# Nanobody variants against a MIP18 family-like protein

The target is a MIP18 family-like domain-containing protein from Hyphomicrobiales.

Target sequence: MREAFQQAEVIERIRQQLSSVIDPEIGRGIVEMGLIYLIEAGPAGDVHIMMTTTTKGCPASAFLADAVRACAGSVIGVTNVDVELTYDPPWNPSMMAP

Starting nanobody, numbered sequentially rather than by an antibody scheme: EVQLVESGGRLVRTGGSLRLSCAASGYTISLYAVGWFRQAPGKEREVVAAINPIVGRTWYADSVKGRFTISRDNAKNTVYLQMNSLKPEDTAVYYCARARYRDTFYPPEGLYDYWGQGTQVTVSS

In silico complex, binder last:
């Protein structure tokens, strides 16, 4: 219970930081666009993020993954960030925030 | 509006099995994580299981691993909790809840905004 509450606070702060990351092709925030599929945080501050891009093979994908890693790593309580880029499932516009 | 309605809770004997259903309306279950929570008398509500439908990830509390299975039927817009090898300590009101955000898969209840009314599960010795 208490571990889950502390992990929830870390996840919320990570999400807040990630909201500032902009997709350079579209000019919109990656969280708003639904490019973040999963944020997990463990009790030791180990964070795993699964993300995608609007198209497979996007030239900006490495830049975005690095930006996500840096933003998540800036959050107090985070000791390690692993960012996984996936296209399963492929992104589609219905994943954008309303 | 988003609504979640649990059903299937009843009295069962130790070692028995039970399947709970969480019928969702007002949104499509394929886009948001759903968690099952339980609250026993005099205890804090705790997460039991969760599913992130985007990447197909499931999570279970240590106390139920190997005994409980969360699943979904997108055609029926329903999430299930199959409970096997039930013990008296599983006695609780069980709630289903939908996550606030699509990308959130962590089980803490503070990240869930829509809750069902609960269904009582009682496991007798």

All structures and binding effects described here are predicted by computation, and none has been measured.

The first trial makes N52W in the binder's CDR2, and the variant is predicted to bind far more weakly than the starting design, which remains the running best. N52 hydrogen-bonds to the backbone of target Y37 and rests against target L38. With tryptophan there, the complex cannot be modelled reliably. A bulky indole probably cannot fit where a small amide meets the target's main chain.

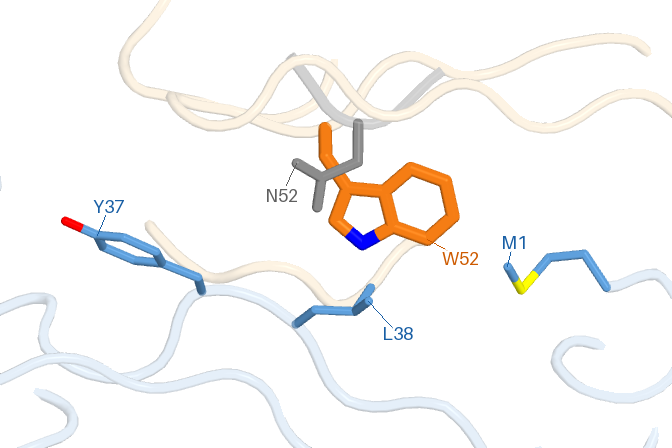
N52W near target M1, Y37 and L38, with the old side chain in gray, the new one in orange and target residues in blue. In every panel, a dashed line is a polar contact in that particular model; the discussion ignores those that don't recur across predictions.

R57Q, also in CDR2, gives a poorer predicted binder. R57 forms a salt bridge with E40 on a target strand, and the shorter, neutral glutamine cannot supply the charge. Loss of that pairing is the likely cause, although the variant's placement on the target is uncertain.

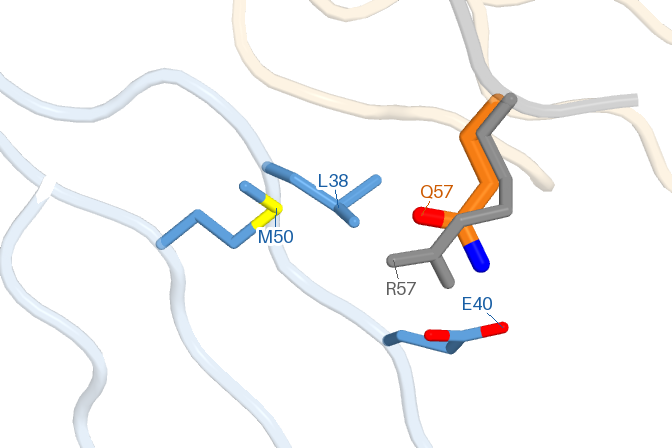
R57Q with target L38, E40 and M50.

In CDR3, D103R is expected to reduce affinity. D103 makes a salt bridge with target R15, lies against target I36 and I39, and shares a main-chain hydrogen bond with I39. The arginine variant yields no dependable binding geometry, so repulsion from R15 is a reasonable inference but no more.

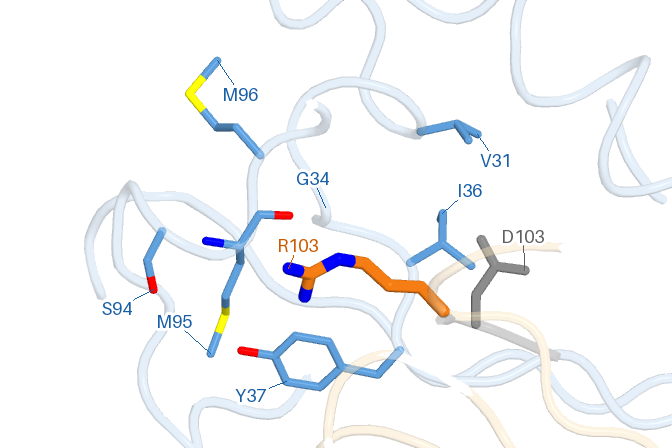
D103R with target V31, G34, I36, Y37, S94, M95 and M96.

Y101L is predicted to be tolerated, with no gain, and is not kept. The tyrosine lies against E12 and R15 on a target helix, whereas leucine touches only R15. Elsewhere, binder T104 picks up target I11 and binder P108 picks up target F5, which may offset the loss.

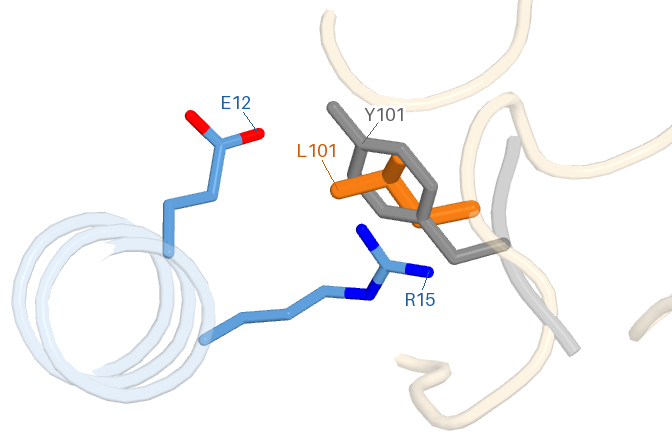
Y101L with target E12 and R15.

D103Y ranks about level with the running best and is not adopted. Tyrosine trades the salt bridge for a hydrogen bond and packing with target R15, while the contacts with target I36 and I39 persist, including the main-chain bond. A neutral polar partner for R15 appears to serve as well as an acid.

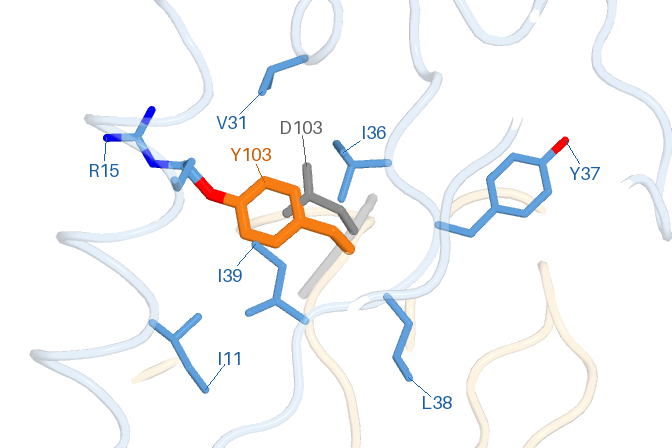
D103Y with target residues including R15, I36 and I39.

P108T leaves predicted binding essentially unchanged, and proline stays. P108 sits against the helical target residues A4 and A8. Threonine only grazes A8, which binder Y106 now contacts as well. Close packing from position 108 seems dispensable.

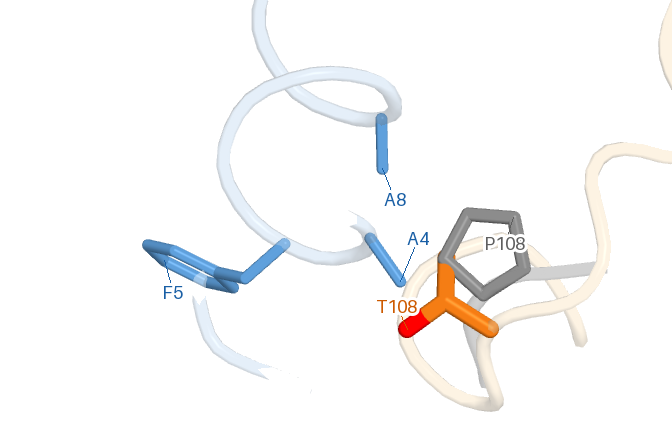
P108T with target A4, F5 and A8.

The double mutation V55I/D103T ranks about the same as the running best and does not replace it. V55 contacts target Y37, L38 and M50, while isoleucine keeps Y37 and exchanges the other two for target P89. T103 holds none of the aspartate's contacts, not even the main-chain bond. Either those contacts contribute less than their chemistry suggests or I55 compensates, and the pair cannot distinguish the two.

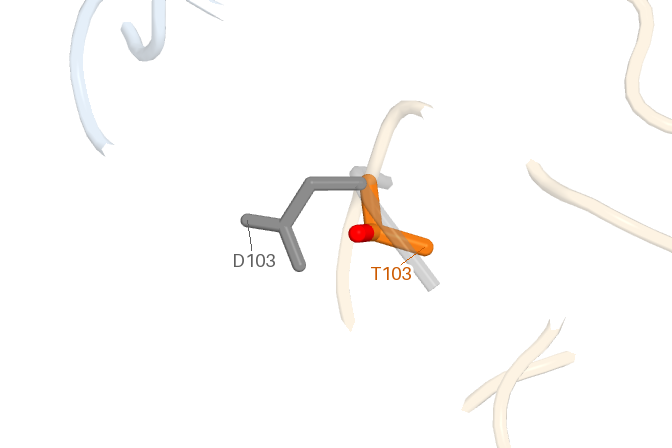
D103T, with the old binder laid onto the new pose and no target residue near enough to draw.

Y101I/R102S is predicted to be severely damaging. It removes both the ring that lies on target E12 and R15 and the arginine that hydrogen-bonds to the backbone of target S94 and M95 while leaning on M95. No trustworthy model of the complex results. Serine is probably too short to reach that backbone, but the loss cannot be assigned to either mutation alone.

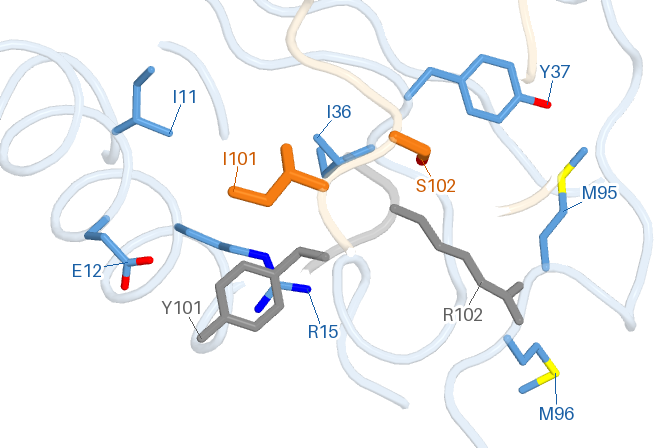
Y101I/R102S laid onto the earlier design's pose, with target residues including E12, R15 and M95.

With F105L, the nanobody is predicted to bind far more tightly, and this variant becomes the running best. F105 presses against target L38 and E40, whereas leucine only brushes them. The contacts of binder P108 with target A4 and of binder L111 with target A8 also disappear. Thinner contacts do not explain the gain, though the rigid ring may have been an awkward fit against the strand.

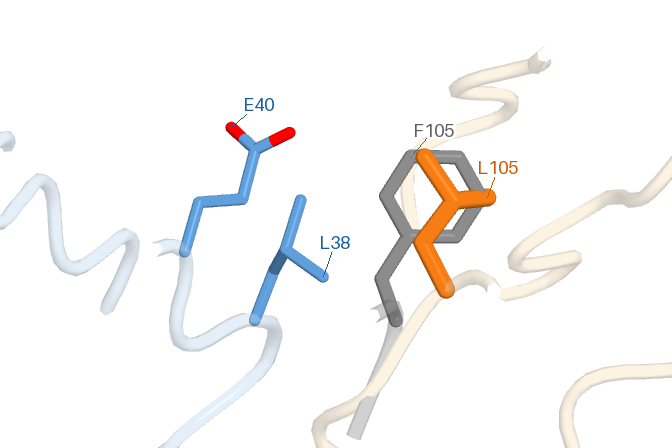
F105L with target L38 and E40.

L105G, made on this new background, ranks worse. The binder shifts on the target, and glycine has only glancing contact with target L38 and I39. In the shifted pose, binder R100 forms a salt bridge with target E12, and binder P108 and L111 regain target A4 and A8. Taken with the phenylalanine result, this suggests that a medium-sized side chain seats the loop best, with glycine perhaps leaving it too flexible.

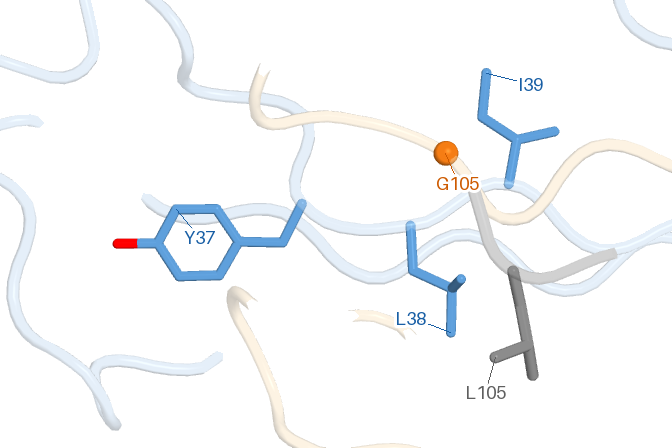
L105G with target Y37, L38 and I39, the old binder laid onto the new pose.

V34T, in CDR1, is predicted to be neutral, so the running best stands. Neither valine nor the similarly shaped threonine makes lasting contact with the target, consistent with the lack of effect.

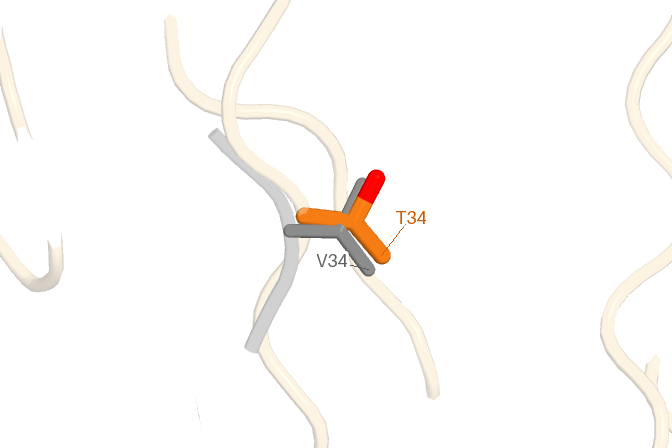
V34T, with no target residue near enough to draw.

R102M gives a much poorer predicted binder. In the running best, R102 hydrogen-bonds to the backbone of target M95. Methionine instead nestles against target G34, Y37 and M95, and binder D103 loses its packing against target R15. The added nonpolar contact apparently cannot replace a charged hydrogen-bond donor directed at the main chain.

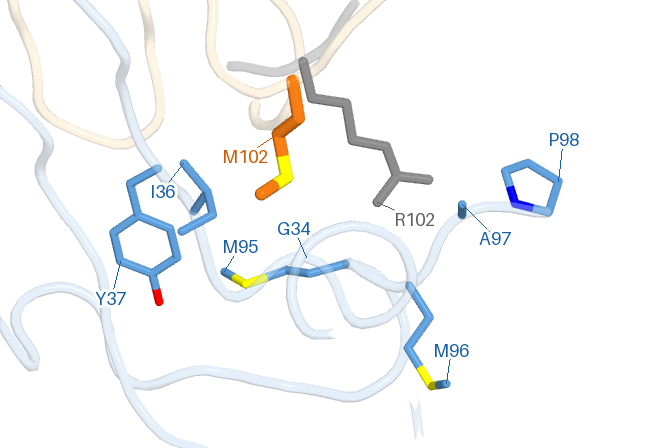
R102M with target residues including G34, Y37 and M95.

V34T/P53G is expected to enhance affinity, and both mutations join F105L in the running best. Neither position steadily touches the target before or after, so contacts offer no explanation. Since V34T alone is neutral on the same background, the gain probably depends on P53G, by itself or together with T34. Glycine may let CDR2 settle more comfortably around the contacting binder residues N52, I54 and V55.

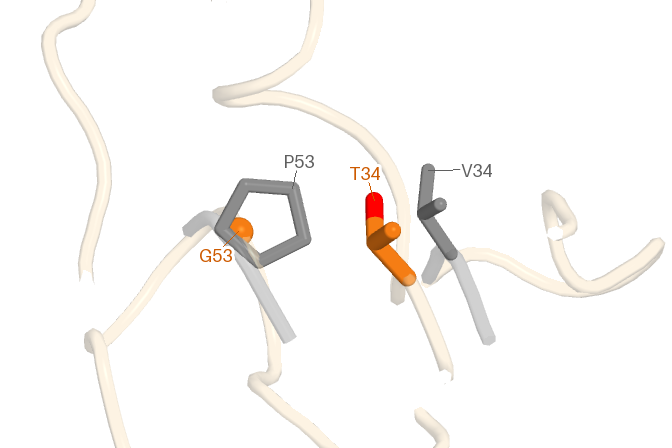
V34T/P53G, with no target residue close enough to be shown.

P108V is predicted to bind more weakly than the running best. Here proline touches only target A8, while valine reaches target A4, F5 and A8. Binder R102 also gains a hydrogen bond to the backbone of target M96, and binder D103 and Y106 gain contact with target L38 and Q7, respectively. These additions do not account for the decline, and they show that a more extensive interface need not rank better.

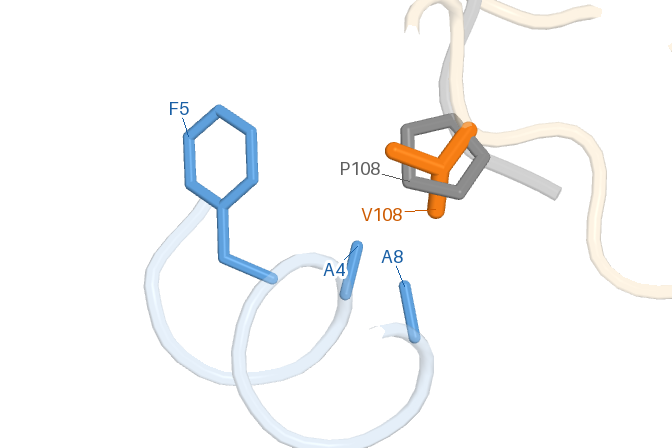
P108V with target A4, F5 and A8.

N52V ranks far worse. Valine preserves the contact with target L38 but cannot hydrogen-bond to the backbone of target Y37, and a new bond between binder T104 and target R15 does not make up the difference. Because valine is close to asparagine in size, the missing hydrogen bond is the likely cause, and it may contribute to the tryptophan result too.

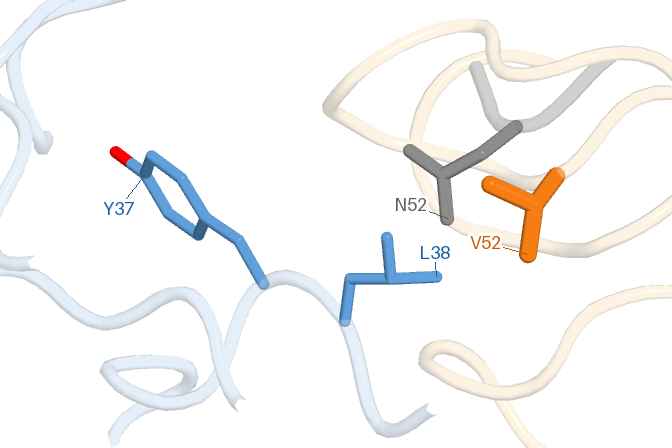
N52V with target Y37 and L38.

Y101H is predicted to be advantageous and is carried into the running best. Both tyrosine and histidine lie against target R15, so the contacts leave the gain unexplained. Given that leucine is neutral on the starting background, a compact polar ring may suit this charged helix face in a way that smaller size alone does not.

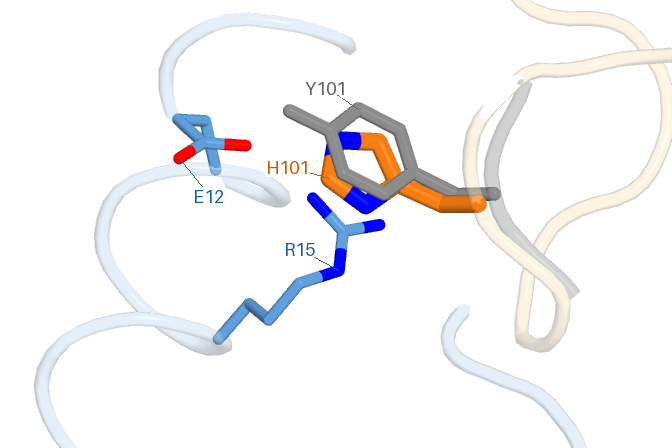
Y101H with target E12 and R15.

L31A, in CDR1, is expected to reduce affinity and is not kept. Leucine lightly touches target S94 and M95, and alanine has no persistent contact. Even this marginal contact may help, or leucine may support the neighboring binder loops.

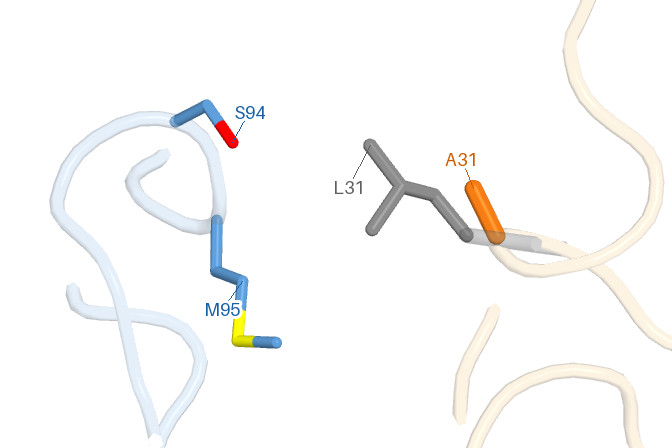
L31A with target S94 and M95.

The best design overall is V34T/P53G/Y101H/F105L, which ranks far better than the start and has a confidently modelled interface.

Final sequence: EVQLVESGGRLVRTGGSLRLSCAASGYTISLYATGWFRQAPGKEREVVAAINGIVGRTWYADSVKGRFTISRDNAKNTVYLQMNSLKPEDTAVYYCARARHRDTLYPPEGLYDYWGQGTQVTVSS

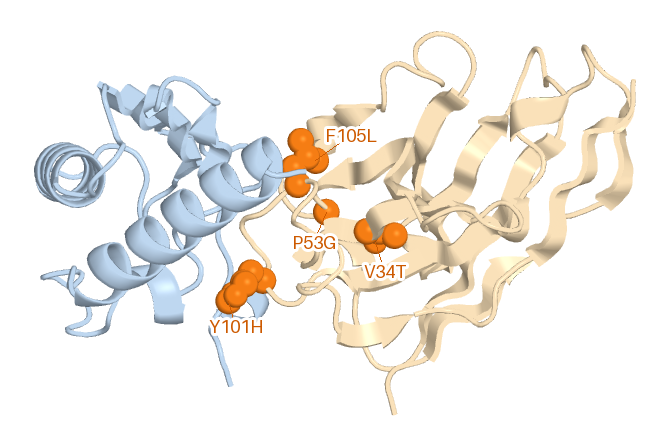
The whole final complex, with the target in pale blue, the binder in pale orange and the side chains that differ from the start as orange spheres.

The predictions favor a binder that hydrogen-bonds to this target's exposed main chain, with N52 reaching target Y37 and R102 reaching target M95. Around these anchors, the nonpolar binder residues I54 and V55 cover target Y37, L38, M50 and P89, and binder R57 supplies a positive charge for target E40. Target R15 is met by binder positions 101, where histidine is favored, and 103, where aspartate or tyrosine serves. Leucine is preferred at binder position 105 over phenylalanine or glycine, and at 31 over alanine. Glycine at 53, tested alongside T34, is also favored despite having no steady target contact.

The predictions disfavor hydrophobic replacements at binder positions 52 and 102, loss of the charge at 57, a positive charge at 103, and valine in place of proline at 108. Across these variants, preserving the side-chain hydrogen bonds to the target's backbone appears to matter more for predicted affinity than adding contacts.